Interviewer: The target is a DNA-binding MarR family transcriptional regulator from Actinomycetes.

Target sequence: MEDAVDRILGQWRRERPDDVDDLWPMGLVGRIQRLDRILDRELKAFYATRDLELWEADVLLTLRRSGAPYALTPGALLKAAMITSGAMTNRIDRLEAKGLVQRSPGPDDRRSVRVQLTPRALELIDEFFAEHMANEARLFAALTAGEREQLAALLRTALHALGDTDIT

Starting binder sequence: ESEEAIKEARKILSEIASLQKLAQLYKDHIKEHPRLYTKEEAKRFTDWHNKTLKTFNRDLKKVLQ

The predicted pose of the binder on its target:
Amino acid sequence: MEDAVDRILGQWRRERPDDVDDLWPMGLVGRIQRLDRILDRELKAFYATRDLELWEADVLLTLRRSGAPYALTPGALLKAAMITSGAMTNRIDRLEAKGLVQRSPGPDDRRSVRVQLTPRALELIDEFFAEHMANEARLFAALTAGEREQLAALLRTALHALGDTDIT
Amino acid sequence: ESEEAIKEARKILSEIASLQKLAQLYKDHIKEHPRLYTKEEAKRFTDWHNKTLKTFNRDLKKVLQ
Repeated sequence: MEDAVDRILGQWRRERPDDVDDLWPMGLVGRIQRLDRILDRELKAFYATRDLELWEADVLLTLRRSGAPYALTPGALLKAAMITSGAMTNRIDRLEAKGLVQRSPGPDDRRSVRVQLTPRALELIDEFFAEHMANEARLFAALTAGEREQLAALLRTALHALGDTDIT
Repeated sequence: ESEEAIKEARKILSEIASLQKLAQLYKDHIKEHPRLYTKEEAKRFTDWHNKTLKTFNRDLKKVLQ
């Protein structure tokens, strides 16, 4: 049972036979990179049927899981996002134009602008959340429950060692 | 001086109006869709509204002194 990374490693073993024992990191990095691209494509396809870009959905879900009143500053939002990236202002502008978020001054300091979910956004999230979870579960259906737990634990160890431990 | 104070007061009053509108939208939505909110979540919206309004009223008072 071979995947694309096995074939790529085969090419490198032929082209650099003296480096064979040093190729093992490519087996990990390459598989993670290819999985990331596949997951990104599949999630984009899911949200496109709901007139949302993946980054837009990420913002909505980040605000939702932050707890009522579902409001964060743009800086806090960027730190707490699952996918994280630049262009947060542009994403906020687009969501505001769709009526899904609203900018408001902060409760303690009017100069501290917050991005807050509207009730329409809560309805939208409630409509798609179960399907979103089922779609992600489908992508890992070839793994047993135990294998999924093991994979998650190994990825956790790697992320922790690389310092990815906080969302604040 | 008086012109700057009036301009700032108008901005704060506009922010209060916007706050009241969003707070009312949530109040109405909680009534219509009670399954989307726990009792604790509904309380957090009340607390948010009250705290934010206090801050705005305090700042308005300072500007008008």

Every structure and binding outcome discussed here is computed rather than measured.

The first mutant is K51I. The binder's K51 rests against target P107 and forms a salt bridge with D108. What does isoleucine do there?

Designer: Predicted affinity is lower, so the starting sequence remains the working design. The mutant cannot be placed reliably on the target, but isoleucine has no charge to offer D108, which may explain the cost.

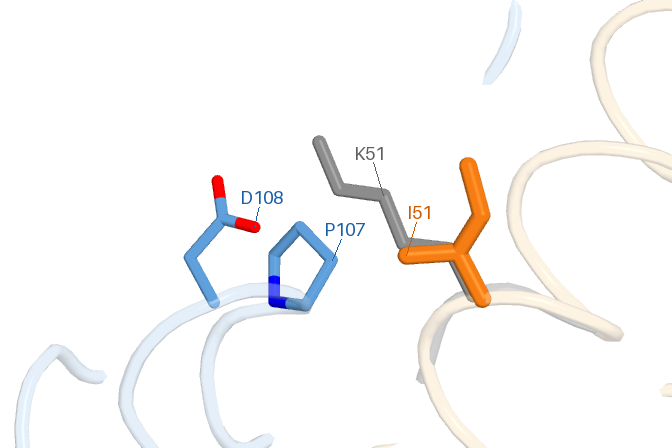
K51I overlaid on the earlier pose near target P107 and D108, with the old side chain gray, the new one orange and target residues blue. Only one of the repeated predictions is pictured each time, with dashes for its possible hydrogen bonds; the discussion ignores those that don't recur across predictions.

Interviewer: In the binder's first helix, H29 touches target P119 and hydrogen-bonds to E123. How does H29M fare?

Designer: It is computed to be unfavorable. Its binding geometry is uncertain, though methionine's inability to replace the hydrogen bond to E123 is a plausible cause.

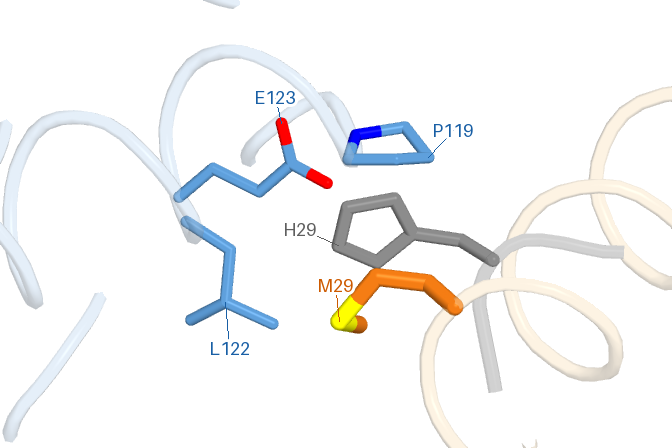
H29M beside target P119, L122 and E123.

Interviewer: Y37, in the loop between the binder's helices, leans on target L122. What about Y37N?

Designer: Predicted affinity is lower, and no dependable pose emerges. Asparagine is probably too short and polar to cover a leucine as an aromatic ring can.

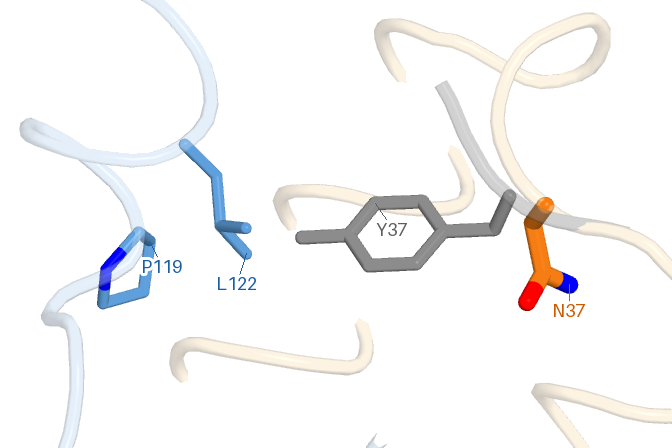
Y37N with target P119 and L122.

Interviewer: E41F and R44T come together in the second helix. Both original residues contact target A68, and E41 also hydrogen-bonds to target Y70. What happens?

Designer: The pair is computed to be strongly unfavorable and is not kept. Added bulk at 41 or lost reach at 44 could disturb the fit against this target loop, but there is no trustworthy structure, and the two effects cannot be separated.

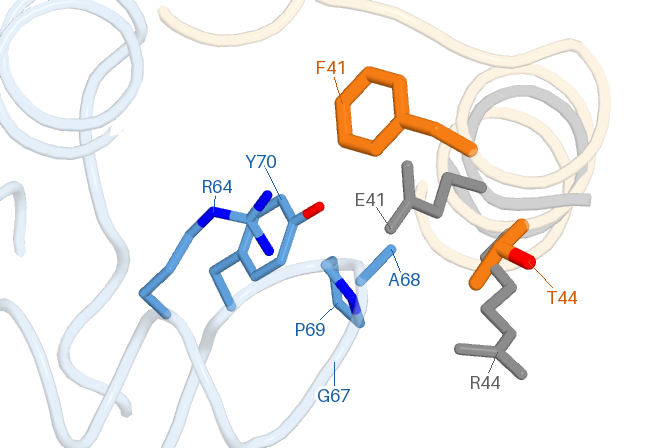
E41F and R44T near target R64, G67, A68, P69 and Y70.

Interviewer: Farther along that helix, W48 sits against target P69 and Q116. What does W48Y give?

Designer: Much higher predicted affinity, and this mutant becomes the working design. Tyrosine keeps the contact with P69 and also meets target A71 and P107. Aromatic rings pair well with prolines, and the smaller ring may fit better between these two loops. The gain comes despite two lost hydrogen bonds, from binder H33 to target E123 and from binder E41 to target Y70.

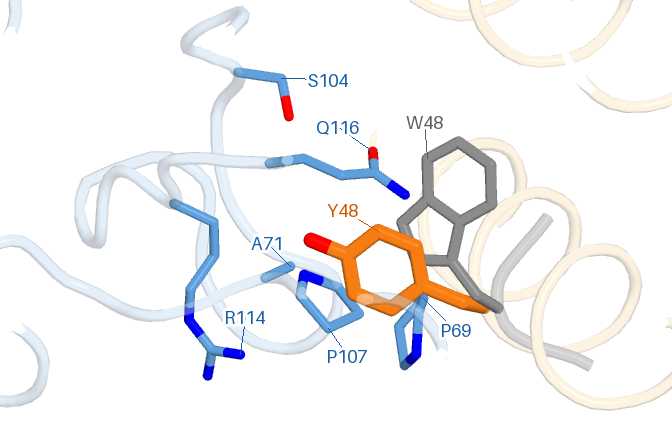
W48Y among target P69, A71, P107 and Q116.

Interviewer: The next mutant combines L19V and L25E in the first helix. L19 has no consistent partner, while L25 contacts target P119. How does it compare?

Designer: The combination is computed to be favorable, and both mutations join the working design. V19 only grazes target Q102 and S104, and E25 still lies against P119. These contacts do not clearly explain the gain, and neither mutation can be credited alone.

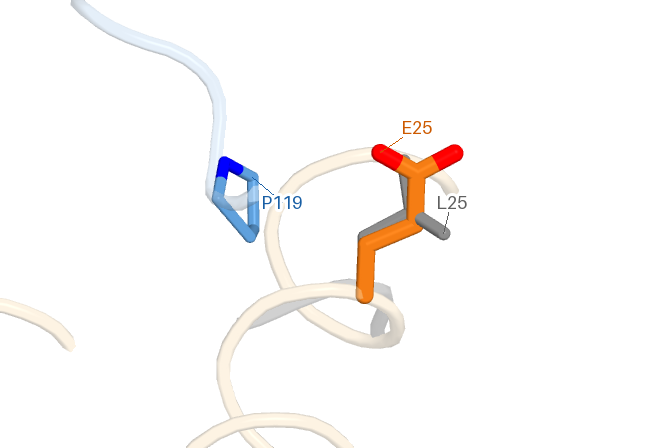
L25E beside target P119.

Interviewer: Binder D59 lies against target R110 and forms a salt bridge with it. What follows from D59Q?

Designer: Predicted affinity is much lower, so D59 stays. Glutamine makes only a glancing contact with the arginine. It is polar but neutral, which suggests that the negative charge is what matters here.

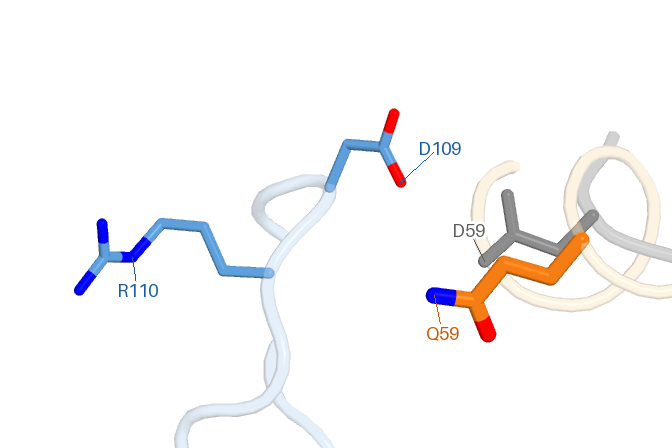
D59Q near target D109 and R110.

Interviewer: In the working design, Y48 touches target P69, A71, P107 and Q116. What about Y48Q?

Designer: That is computed to be unfavorable. Glutamine retains P69 and hydrogen-bonds to Q116, but gives up A71 and P107. Binder H49 also loses its hydrogen bond to Q116, while binder K51 gains packing against target D108. The new contacts apparently cannot make up for a ring that spans both loops.

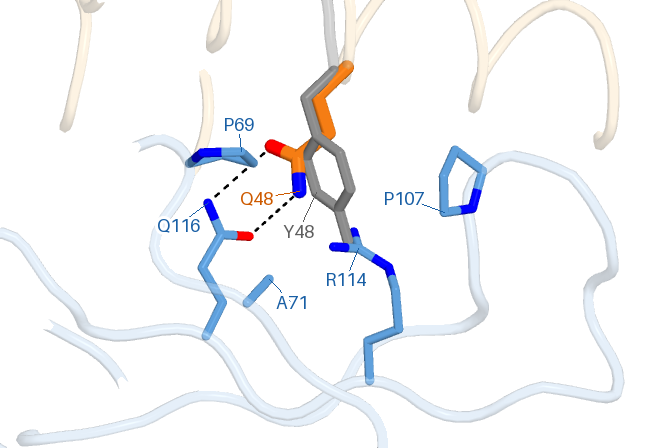
Y48Q among target P69, A71, P107 and Q116.

Interviewer: Now Y48E, at that same site, is paired with Y26F. Binder Y26 hydrogen-bonds to the backbone of target L117 and contacts T118 and P119. What is the result?

Designer: Far lower predicted affinity, with no reliable placement, so both tyrosines stay. Phenylalanine lacks the hydroxyl for the backbone bond, and glutamate replaces a ring with a charge beside the target's prolines. Either or both could be responsible.

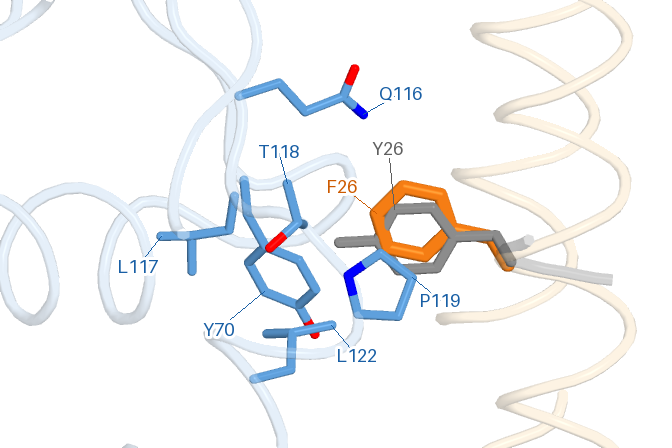
Y26F near target L117, T118, P119 and L122.

Interviewer: Binder E15 lies against target P105 and makes a salt bridge with R110. How does E15A do?

Designer: It is computed to be highly unfavorable. Alanine makes no lasting contact with the target. Binder K11 no longer sits near the like charge of R110, but any relief seems outweighed by losing both the salt bridge and the packing.

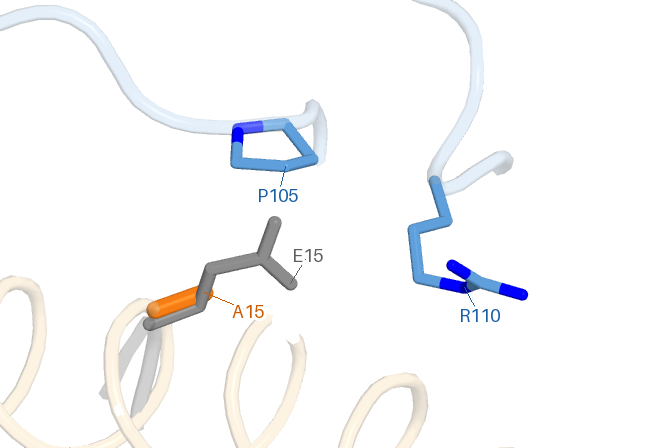
E15A with target P105 and R110.

Interviewer: Back in the binder's loop, Y37 still covers target L122. What does Y37T do?

Designer: Predicted affinity is much lower. Threonine has no stable contact with the target. Together with the asparagine mutant, this suggests that the position needs a large side chain to reach L122.

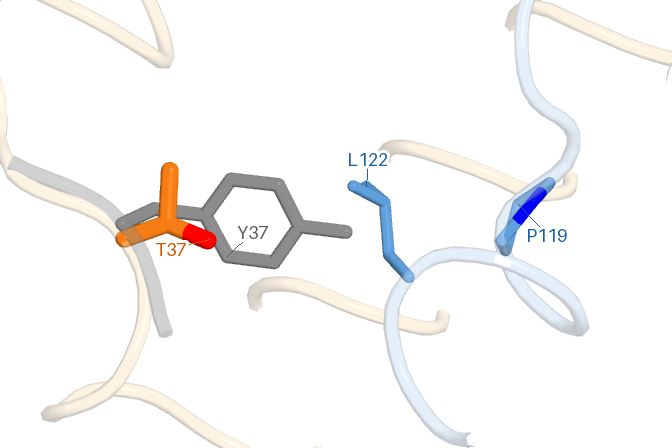
Y37T with target P119 and L122.

Interviewer: H29L and F45I change one residue in each binder helix. H29 contacts target P119 and bonds to E123, while F45 lies across target A68, P69 and Y70. How do they fare together?

Designer: They are computed to be very unfavorable. The binder shifts position, neither new residue holds a contact, and binder L22 comes away from target Q116 and T118. The original pair probably helps seat the helices, though each residue's share is unknown.

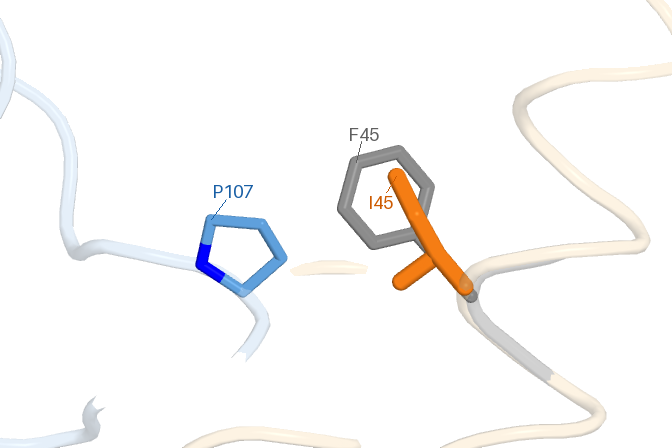
F45I near target P107, with the earlier binder overlaid on the mutant's pose.

Interviewer: Binder S18 has two hydrogen bonds with target Q102, one through its own backbone, and binder H49 has one with target Q116. What about S18L with H49L?

Designer: This mutant's predicted affinity is far lower, and the working design stands. L18 keeps only the backbone bond, and L49 has no regular partner, although binder H33 regains its bond to target E123. The two target glutamines seem to prefer polar neighbors, but the loss cannot be assigned to one mutation.

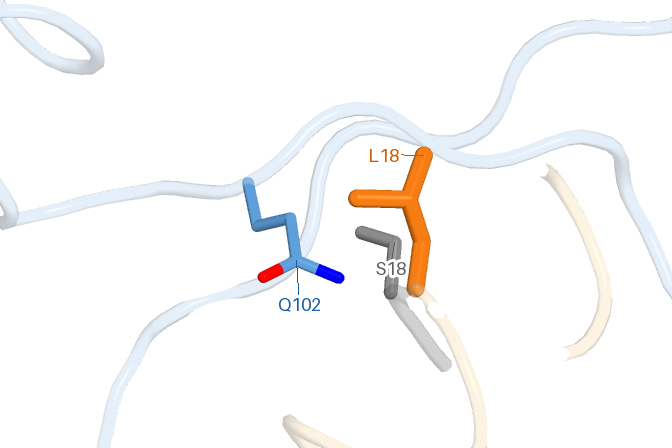
S18L beside target Q102.

Interviewer: E25D and Y26L alter adjacent binder residues. Both originals touch target P119, and Y26 also meets T118 and bonds to the L117 backbone. What is the outcome?

Designer: The double mutation is computed to be strongly unfavorable, and its pose is unresolved. Leucine cannot supply tyrosine's hydrogen bond, which is one possible reason, but the shorter acid at 25 may contribute too.

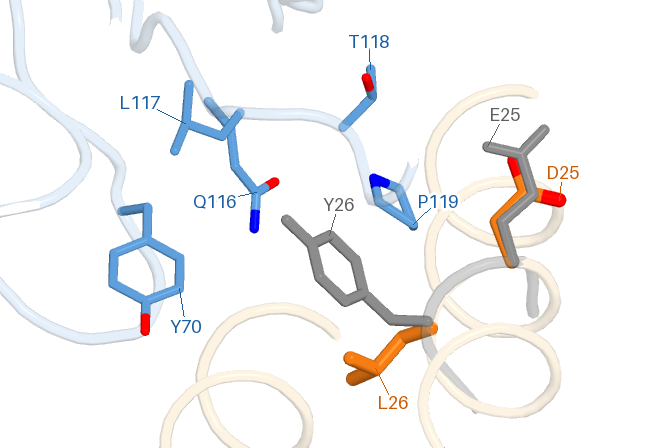
Y26L and E25D overlaid on the earlier pose near target L117, T118 and P119.

Interviewer: F56, in the binder's second helix, presses against target P105 and R110. What happens with F56V?

Designer: Predicted affinity is higher, and V56 enters the working design. Valine keeps both contacts. Around it, binder V19 now meets P105, binder T52 trades target P107 for P105, and binder T55 gains target D109. The smaller side chain may let its neighbors settle more closely around this stretch of the target.

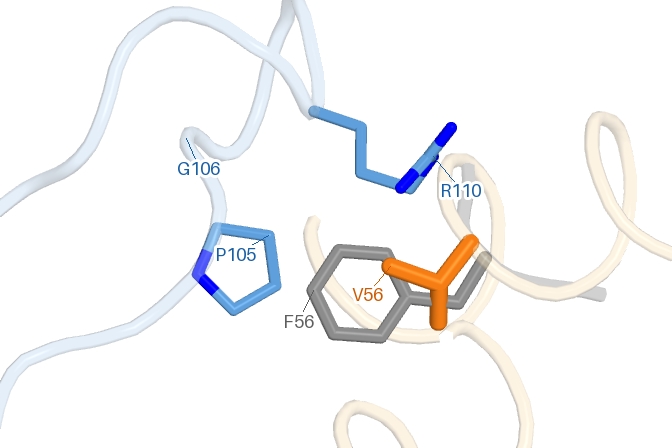
F56V with target P105, G106 and R110.

Interviewer: Binder E41 now contacts only target A68. Does E41S make a difference?

Designer: Predicted affinity is essentially unchanged, and the working design keeps E41. Serine just brushes A68, so glutamate's contact there probably contributes little.

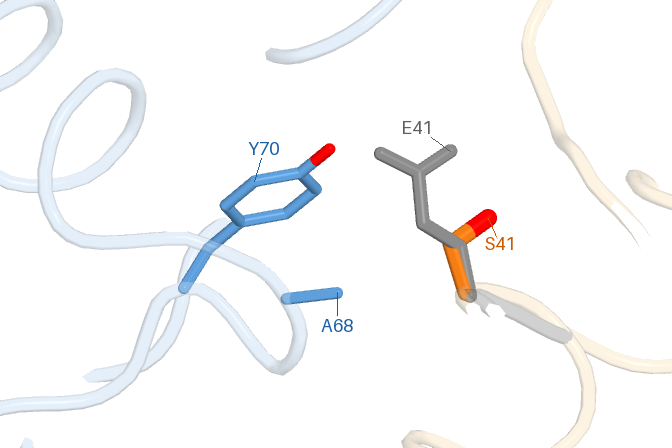
E41S near target A68 and Y70.

Interviewer: Binder Y26 currently bonds to the backbone of target L117 and rests on P119 and L122. What does Y26N do by itself?

Designer: It is computed to be very unfavorable, with no pose reliable enough to read contacts from. Asparagine can form hydrogen bonds, but likely lacks the reach and packing surface. A need for both ring and hydroxyl would also fit the phenylalanine and leucine mutants, although each carries a second mutation.

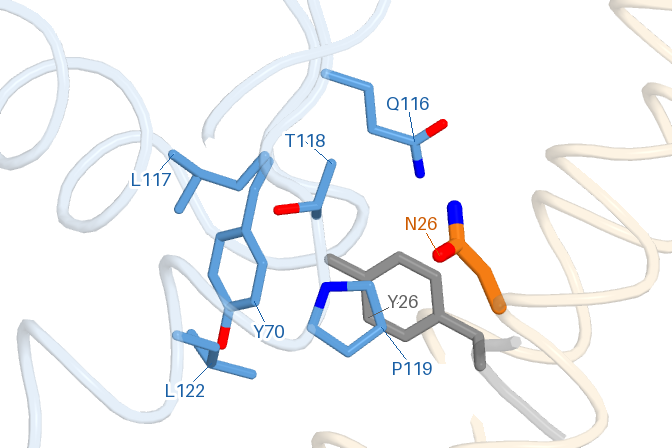
Y26N overlaid on the earlier pose near target L117, T118, P119 and L122.

Interviewer: Binder L22 nestles against target Q102, Q116 and T118. How about L22Q?

Designer: It is computed to be about neutral, so L22 stays. Glutamine keeps Q102 and adds a hydrogen bond to the backbone of target R103. Meanwhile, binder S18 loses both bonds to Q102, and binder E25 leaves target P119. The gains and losses may simply cancel.

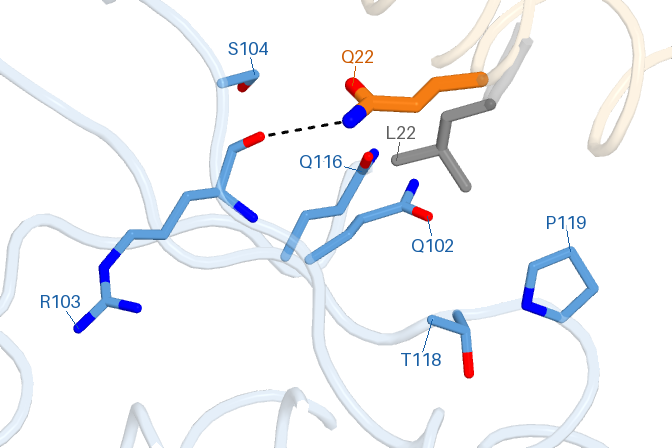
L22Q among target Q102, R103, Q116 and T118.

Interviewer: Binder E15 contacts target P105 and R110, with a salt bridge to the latter. What does E15I give?

Designer: Lower predicted affinity, so glutamate is retained. Isoleucine holds P105 but loses R110. Binder S18 also drops a bond to target Q102, binder V19 leaves P105, and binder K11 is no longer close to R110. Keeping some packing may explain why the penalty looks milder than alanine's, though the two arise in different working designs.

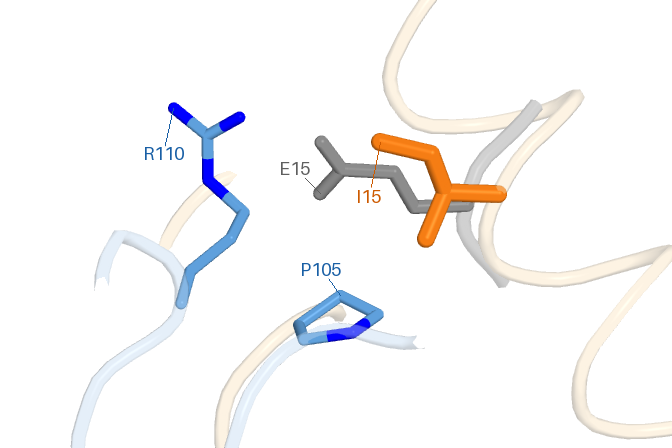
E15I with target P105 and R110.

Interviewer: Which design ranks highest overall?

Designer: The working design carrying L19V, L25E, W48Y and F56V. Its predicted affinity is much higher than that of the start, and its interface is modelled with confidence.

Its sequence is: ESEEAIKEARKILSEIASVQKLAQEYKDHIKEHPRLYTKEEAKRFTDYHNKTLKTVNRDLKKVLQ

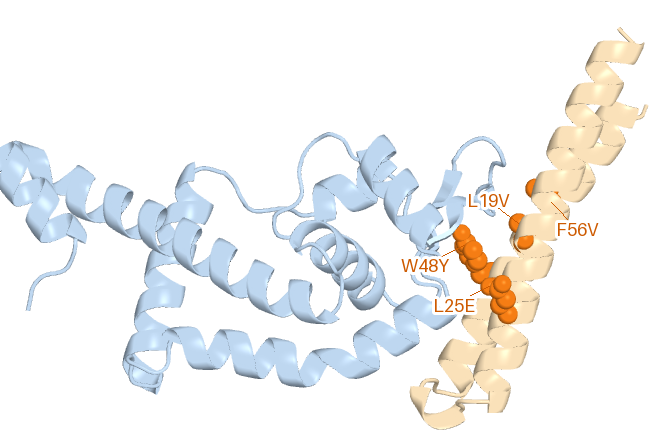
The whole final complex, with the target pale blue, the binder pale orange and the side chains that differ from the start as orange spheres.

Interviewer: What does this target want from a binder?

Designer: The predictions favor complementary charges along the target loop containing D108 and R110. That means acids at binder positions 15 and 59 facing R110, and lysine at 51 facing D108. Neutral replacements at all three lower predicted affinity.

They also favor rings of the appropriate size. Binder Y48 spans target P69 and P107, ranking above both tryptophan and glutamine. Binder Y26 combines packing with a bond to the target's L117 backbone, and binder Y37 reaches target L122. Bulk is not always useful, since valine outranks phenylalanine at binder position 56.

Histidine is preferred to methionine at binder position 29, opposite target E123. Support for binder S18, V19, E25, R44, F45 and H49 is less direct, because it comes from paired mutations. Serine at 41 and glutamine at 22 are tolerated. What the predictions argue against is shortening the tyrosines, neutralizing those salt bridges, and swapping hydrogen-bonding side chains for purely hydrophobic ones.